# Shaping an antibody against a glyoxalase-like domain protein

A phenylalanine on a helix is the lone large aromatic side chain in this binding site, which otherwise consists mostly of strands mixing aliphatic, polar and charged residues. The target is a glyoxalase-like domain protein from Actinomycetes, and the binder is an antibody Fv.

Target sequence: MAIHRMDNIAIVVNDLDHAITFFQALGLELEGRQMVSGEFVDQTLGMSGVRSEIALLHTPDGHSRLELTRYLNPLAQAASGNQPNTLGLHRIMFAVDDIHATIAELRPHGAELLGQVANYEDTYLLCYLRGPAGIIVALAEKIA

Starting design: VH: EVTLKESGPALVKPTQTLTLTCTFSGFSLGELYVLVGWIRQPPGKALEWLANIFYLDVKSYNPSLKNRLTISKDTSKNQVVLTMTNMDPVDTATYYCARGRFFPLDVWGQGTMVTVSS VL: DIQMTQSPSSLSASVGDRVTITCLASEDIKNLLAWYQQKPGKAPKLLIYAASKLQSGVPSRFSGSGSGTDYTLTISSLQPEDFATYYCQQYLGSVYTFGGGTKVEIK

Here is the predicted structure of the unmutated complex.
Amino acid sequence: MAIHRMDNIAIVVNDLDHAITFFQALGLELEGRQMVSGEFVDQTLGMSGVRSEIALLHTPDGHSRLELTRYLNPLAQAASGNQPNTLGLHRIMFAVDDIHATIAELRPHGAELLGQVANYEDTYLLCYLRGPAGIIVALAEKIA
Amino acid sequence: EVTLKESGPALVKPTQTLTLTCTFSGFSLGELYVLVGWIRQPPGKALEWLANIFYLDVKSYNPSLKNRLTISKDTSKNQVVLTMTNMDPVDTATYYCARGRFFPLDVWGQGTMVTVSS
Amino acid sequence: DIQMTQSPSSLSASVGDRVTITCLASEDIKNLLAWYQQKPGKAPKLLIYAASKLQSGVPSRFSGSGSGTDYTLTISSLQPEDFATYYCQQYLGSVYTFGGGTKVEIK
Repeated sequence: MAIHRMDNIAIVVNDLDHAITFFQALGLELEGRQMVSGEFVDQTLGMSGVRSEIALLHTPDGHSRLELTRYLNPLAQAASGNQPNTLGLHRIMFAVDDIHATIAELRPHGAELLGQVANYEDTYLLCYLRGPAGIIVALAEKIA
Repeated sequence: EVTLKESGPALVKPTQTLTLTCTFSGFSLGELYVLVGWIRQPPGKALEWLANIFYLDVKSYNPSLKNRLTISKDTSKNQVVLTMTNMDPVDTATYYCARGRFFPLDVWGQGTMVTVSS
Repeated sequence: DIQMTQSPSSLSASVGDRVTITCLASEDIKNLLAWYQQKPGKAPKLLIYAASKLQSGVPSRFSGSGSGTDYTLTISSLQPEDFATYYCQQYLGSVYTFGGGTKVEIK
């Protein structure tokens, strides 16, 4: 038995429309939205009375999917911290054609650089951005 | 090859409950993000969406009909079942099931004609 | 729920013509719009999803465009096999709705 792929990553957000808009500006494509509730959902989460709204997005090549989840019940808990050294998820990285153009597209949607755009080994430009729900969105542009 | 086949009675009397079964071949209802919908079409009229069942057993219904509709699935039989209570002659239609993987309905059954008359 | 107003309800055109069908949603549907083709006595067939994406196996003369509330299906050069009724359908959220259909007849 072997894994075949990382099927998706889910991000809990409070503002689903804003999060969708952010990732669309990054270049992801919205597949659909759905209200989620029911006994099977509760069983898989180990919770009672779960109600949430999900949005599913994918990269243009169709290989990667992102789920955005807004909790209506129970309400989302505040993040404990979003510094790069906070335990848990460090970042999600996206390969892009033009890192500076992508940063410019994301700024109106609340993106903020954590540092600067850096050159790695003359092969990539890299940066880290603050994204929806305070997660780190990393960008990589291949330059050689 | 994925195919869907609707089955159920061709004739139903007014006030009876209609039960329709959609049977899948070449695909498992246990797959992630599978959606199965039921759509009907009265003769010569437009398509009308009835209900969806989404993975994790998440259900949605046409608001104007929701008190009459129940959708369920049996993954072990690879079947989705729709029931519609209190049938009336205006419910005479061809009933389709359709599948979407990641939402759009990309595979449809051939449909089954249901006539409601005494 | 979201109403879909489709126009025209019918049209006649010649082989080779460019045909345009429009669909108006009662609210922004975020490009979550599908177009279906239905021939007499047959089930609908998905042509376009996500407003503009061509389903596998669909001829390139079909294209979709639009955003927000206004969407368009275009057949760039109508063929005899394109006799059909065309439906738009929104799939934003949990409740789906279809347009009223556009019957395309070839002169």

All structures and outcomes here come from computation, so they are plausible predictions that no measurement has checked. Binder residues carry H: or L: for the heavy or light chain, target residues have no prefix, and numbering is sequential along each chain.

At the start, H:Leu56 rests on that phenylalanine, Phe40, while H:Tyr33, H:Phe102 and H:Phe103 gather around the target's Leu56. L:Leu32 lies along the strand from Leu30 to Gly32. Each variant is built on the running best and compared with it.

## 1. H:Leu32

Summary for H: leucine 32 to proline: a predicted improvement, which is carried forward. This CDR-H1 residue only grazes Asp7 before and after, so the contacts do not explain the gain. Proline restricts the backbone and may steady the loop.

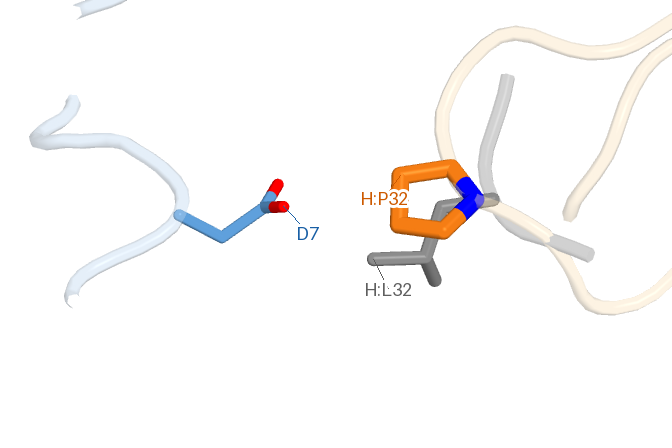
H: leucine 32 to proline beside Asp7, with the old side chain gray, the new one orange and the target blue. These views use one predicted model apiece and draw its polar contacts as dashes; the discussion ignores those that don't recur across predictions.

## 2. L:Lys30 and L:Leu92

The pair L: lysine 30 to aspartate and L: leucine 92 to aspartate, placed in the running best, favorably shifts predicted binding. The old side chains only brush Leu30 and Arg33, respectively. Both aspartates form salt bridges with Arg33, and L:Asp30 also packs against Leu30. Nearby, H:Tyr33 gains contact with Ile54.

Matching the arginine's positive charge probably helps, though neither substitution is tested alone. Both are kept.

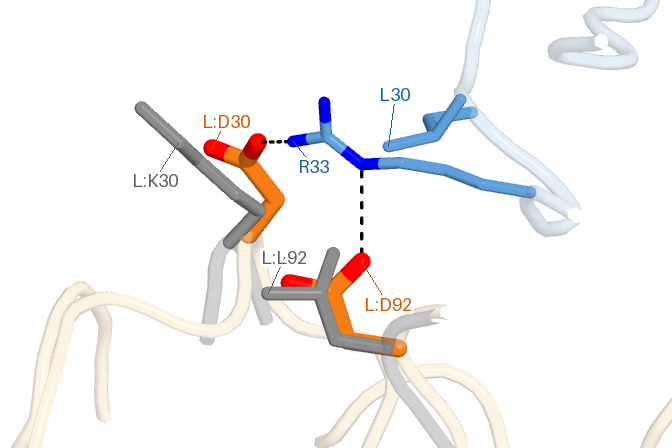
L: lysine 30 to aspartate and L: leucine 92 to aspartate, with Leu30 and Arg33.

## 3. H:Leu56, H:Phe103 and L:Lys53

For the binder carrying H: leucine 56 to tyrosine, H: phenylalanine 103 to arginine and L: lysine 53 to phenylalanine, predicted association is strongly disfavored relative to the running best, which stands.

Beforehand, H:Leu56 covers Phe40 and Val41, H:Phe103 lies on Glu31, Gly32 and Leu56, and L:Lys53 forms a salt bridge with Glu29. The variant cannot be placed reliably on the target, so its contacts are unknown.

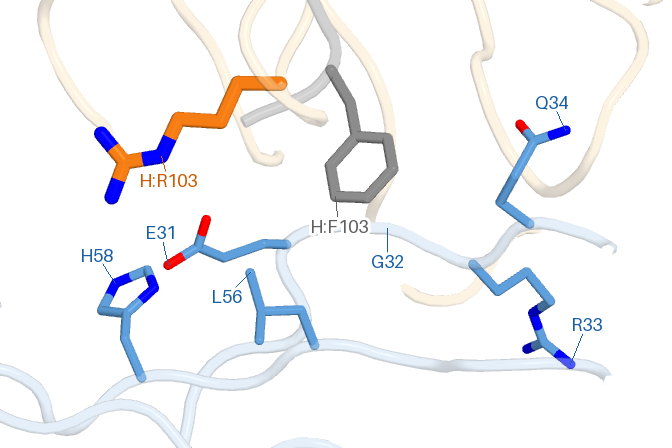
H: phenylalanine 103 to arginine, with Glu31 through Gln34, Leu56 and His58.

## 4. H:Tyr33, H:Phe103 and L:Asp30

Summary for H: tyrosine 33 to alanine, H: phenylalanine 103 to isoleucine and L: aspartate 30 to methionine: a large predicted setback. Alanine gives up the tyrosine's packing on Ile54 and Leu56 and its hydrogen bond to Glu67. H:Ile103 finds no lasting contact, and L:Met30 has no charge to offer Arg33. These losses plausibly add up, and none of the substitutions is kept.

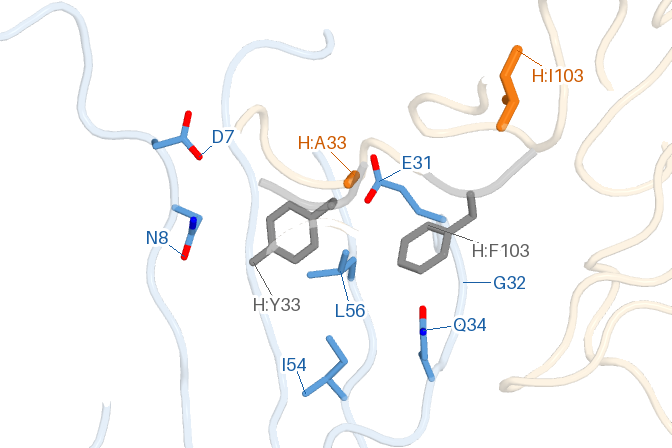
H: tyrosine 33 to alanine and H: phenylalanine 103 to isoleucine, with Glu31, Gly32, Ile54 and Leu56.

## 5. H:Phe102

Substituting H: phenylalanine 102 to serine leaves predicted binding about where it was. In CDR-H3, the ring's packing against Glu31, Leu56 and Arg65 gives way to a hydrogen bond with Glu31, while H:Tyr33 gains packing on Arg65 and Glu67. The new contacts seem to offset the missing ring. The running best retains phenylalanine.

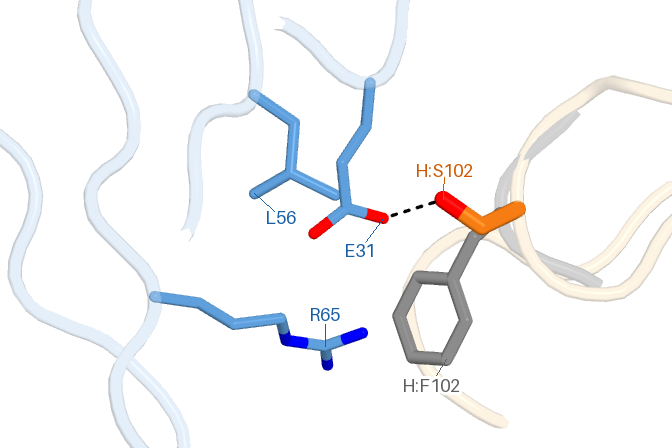
H: phenylalanine 102 to serine, with Glu31, Leu56 and Arg65.

## 6. H:Phe102, L:Leu32 and L:Tyr91

With H: phenylalanine 102 to tryptophan, L: leucine 32 to methionine and L: tyrosine 91 to glutamine, modelled association is strongly disfavored. Tryptophan packs only on Leu56, methionine holds Leu30 and Gly32 but loses Glu31, and glutamine trades a faint touch on Glu31 for faint ones on Gly32 and Arg33.

The salt bridge from L:Asp30 to Arg33 also disappears. That loss and the retreat from Glu31 may both contribute, and the variant is dropped.

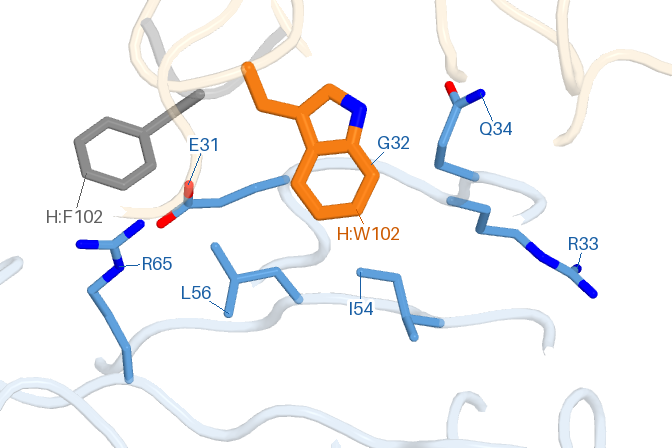
H: phenylalanine 102 to tryptophan, with Glu31 through Gln34, Ile54, Leu56 and Arg65.

## 7. H:Tyr55

Summary for H: tyrosine 55 to proline: a predicted setback, so tyrosine stays. This CDR-H2 residue merely skims Glu67, and proline makes no stable contact. The larger changes are indirect: H:Tyr33 and H:Phe54 both leave Ile54, and H:Tyr33 hydrogen-bonds to Asn8 instead of Glu67. Proline may reshape the loop and displace nearby rings.

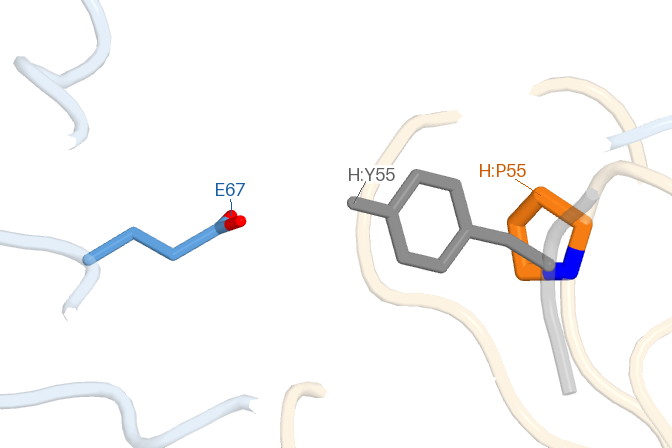
H: tyrosine 55 to proline, with Glu67.

## 8. H:Tyr33

Placed in the running best, H: tyrosine 33 to histidine shifts computed binding unfavorably. Histidine still reaches Leu56 but loses Ile54 and the hydrogen bond to Glu67, and H:Phe54 also leaves Ile54. The smaller ring probably cannot span both the hydrophobic patch and the carboxylate. Tyrosine is retained.

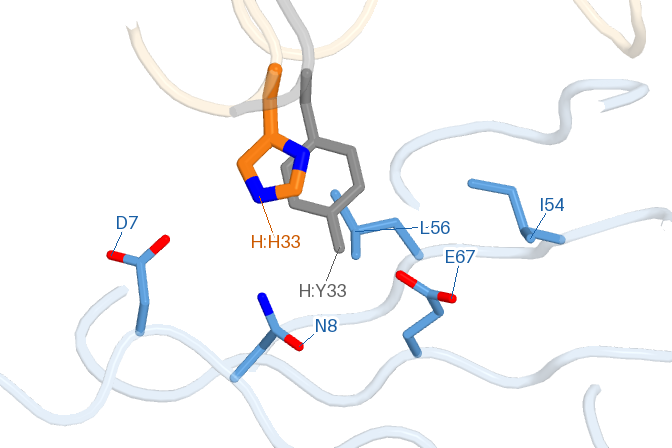
H: tyrosine 33 to histidine, with Asp7, Asn8, Ile54, Leu56 and Glu67.

## 9. H:Phe102

For the binder carrying H: phenylalanine 102 to valine, predicted association is disfavored, and the running best stands. Valine keeps contact with Glu31 but loses Leu56 and Arg65. Size alone cannot explain this, since serine is tolerated. A likelier reading is that valine offers neither the ring's reach nor serine's hydrogen bond.

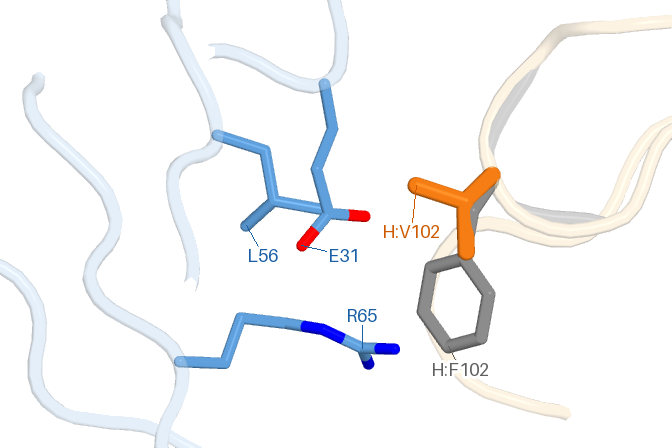
H: phenylalanine 102 to valine, with Glu31, Leu56 and Arg65.

## 10. H:Phe102, L:Asp30 and L:Leu32

Summary for H: phenylalanine 102 to valine, L: aspartate 30 to glycine and L: leucine 32 to alanine: a large predicted setback. No dependable pose emerges, and nothing is kept. Valine alone costs less, which suggests added harm from trimming the CDR-L1 side chains that engage the strand from Leu30 to Arg33.

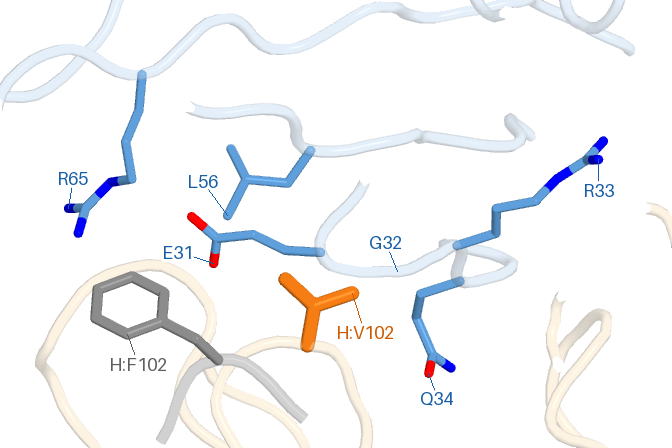
H: phenylalanine 102 to valine, with Glu31 through Gln34, Leu56 and Arg65.

## 11. H:Asp57 and L:Leu32

Together, H: aspartate 57 to leucine and L: leucine 32 to serine shift predicted binding very unfavorably. H:Leu57 packs on Phe40, which aspartate only grazes, but L:Ser32 loses the leucine's hold on Leu30, Glu31 and Gly32.

The binder moves, taking H:Phe103 off Glu31 and Gly32 and bringing H:Arg101 near the similarly charged Arg65. Loss of a light-chain anchor is a plausible cause, although it is not isolated. Both substitutions are discarded.

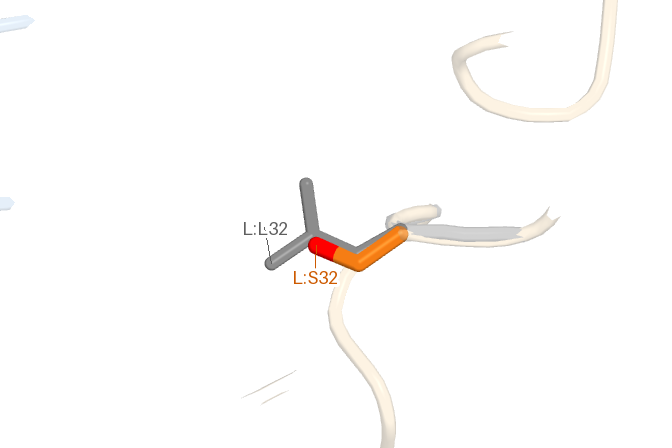
L: leucine 32 to serine, with the old binder laid onto the new pose and no target residue close enough to draw.

## 12. H:Tyr33, L:Tyr91 and L:Ser94

With H: tyrosine 33 to glycine, L: tyrosine 91 to lysine and L: serine 94 to threonine, computed association is strongly disfavored. Glycine loses the contacts of H:Tyr33. L:Lys91 gains a hydrogen bond to Gln34, but threonine forfeits serine's bonds to Gln34 and the Met35 backbone.

The pose shifts, again bringing H:Arg101 near Arg65. The result fits the importance of H:Tyr33 without singling it out, and the running best is unchanged.

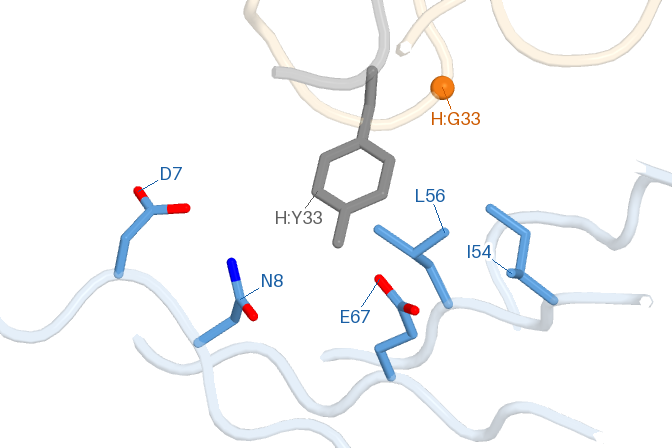
H: tyrosine 33 to glycine, with Asp7, Asn8, Ile54, Leu56 and Glu67.

## 13. H:Val58, L:Asp30 and L:Asp92

Summary for H: valine 58 to threonine, L: aspartate 30 to lysine and L: aspartate 92 to leucine: a predicted setback. Threonine keeps valine's packing on Val36 and adds a hydrogen bond to the Ser37 backbone. The light-chain substitutions undo variant 2 and remove its salt bridges to Arg33, which probably outweighs the new bond. The set is not kept.

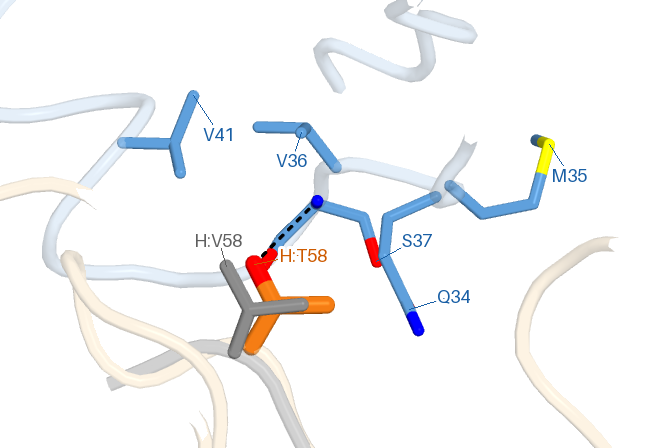
H: valine 58 to threonine, with Gln34 through Ser37 and Val41.

## 14. L:Ser94

In the running best, L: serine 94 to glycine leaves modelled binding roughly unchanged. The hydrogen bonds to Gln34 and the Met35 backbone vanish. However, H:Ser60 now hydrogen-bonds to Gln34 and H:Phe103 packs against it, perhaps compensating. Serine stays.

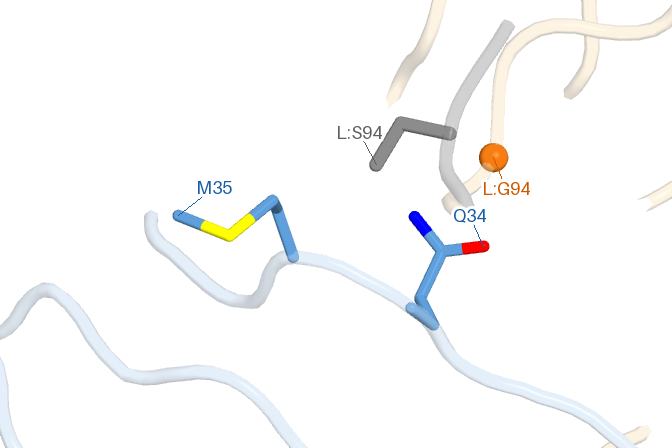
L: serine 94 to glycine, with Gln34 and Met35.

## 15. H:Leu56, H:Val58 and H:Phe102

For the binder carrying H: leucine 56 to isoleucine, H: valine 58 to threonine and H: phenylalanine 102 to arginine, predicted association is favored over the running best. Isoleucine adds Val36 to its packing on Phe40 and Val41, and threonine again bonds to the Ser37 backbone. Arginine keeps contact with Glu31 and Leu56 and forms a salt bridge with Glu31, though it sits near positive Arg65.

Elsewhere, H:Pro32 settles against Asp7, H:Tyr33 against Asn8, and H:Ser60 bonds to Gln34. No single substitution can take the credit, and all three are carried forward.

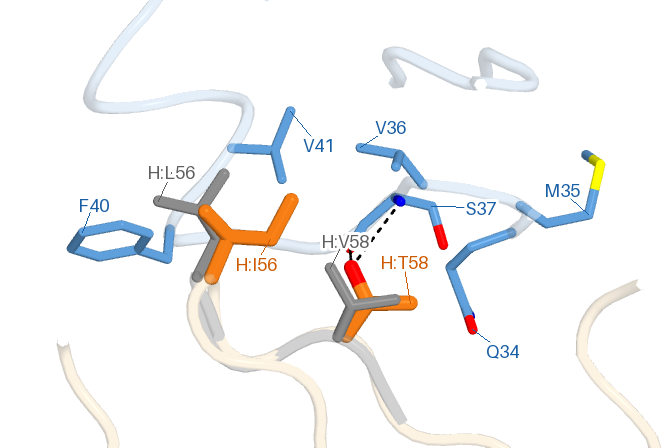
H: valine 58 to threonine and H: leucine 56 to isoleucine, with Val36, Ser37, Phe40 and Val41.

## 16. H:Arg102 and L:Ser94

Summary for H: arginine 102 to glutamate and L: serine 94 to histidine: a predicted setback. Glutamate loses the salt bridge and scarcely reaches Glu31, while histidine exchanges serine's hydrogen bonds for packing on Met35. Since variant 14 tolerates losing those bonds, charge reversal beside Glu31 is the likelier cause, though histidine's bulk may matter too. Neither is kept.

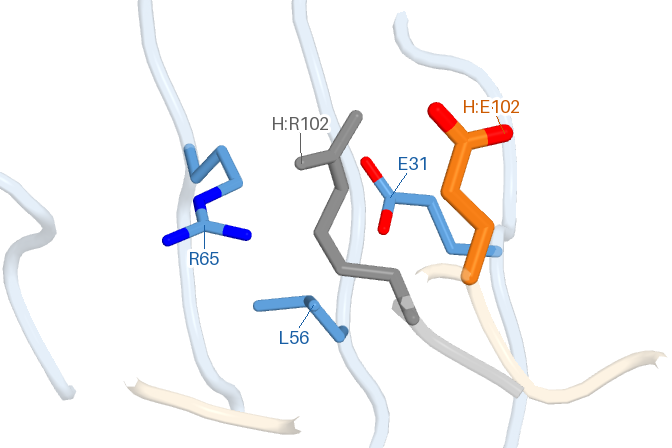
H: arginine 102 to glutamate, with Glu31, Leu56 and Arg65.

## What this target wants

The overall best is variant 15, which also carries the substitutions of variants 1 and 2 and is predicted to bind far better than the start.

Final design: VH: EVTLKESGPALVKPTQTLTLTCTFSGFSLGEPYVLVGWIRQPPGKALEWLANIFYIDTKSYNPSLKNRLTISKDTSKNQVVLTMTNMDPVDTATYYCARGRRFPLDVWGQGTMVTVSS VL: DIQMTQSPSSLSASVGDRVTITCLASEDIDNLLAWYQQKPGKAPKLLIYAASKLQSGVPSRFSGSGSGTDYTLTISSLQPEDFATYYCQQYDGSVYTFGGGTKVEIK

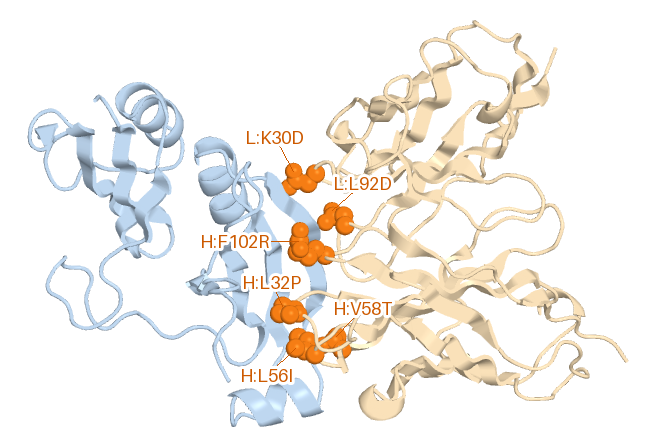
The final complex, with the target pale blue, the binder pale orange and side chains that differ from the start as orange spheres.

The predictions favor an aromatic core: tyrosine at H:33 to cover Ile54 and Leu56 and bond to Asn8 and Glu67, and probably phenylalanine at H:103 over Glu31 and Gly32. Aliphatic side chains appear to suit the flanks, with leucine at L:32 on Leu30 and Gly32, and isoleucine at H:56 against Val36, Phe40 and Val41. Threonine at H:58 adds a bond to the target's backbone.

Around this core, they favor complementary charge. Aspartates at L:30 and L:92 suit the region around Arg33, although only L:Asp92 keeps its salt bridge in the final model. Lysine at L:53 meets Glu29. Position H:102 seems to need either broad packing or a polar bond to Glu31, and arginine supplies both.

The predictions argue against shrinking H:Tyr33, putting proline at H:55 or putting valine at H:102. On the less certain evidence of combined substitutions, they also disfavor replacing H:Phe103, trimming L:Leu32, removing the aspartates near Arg33 and placing an acid opposite Glu31.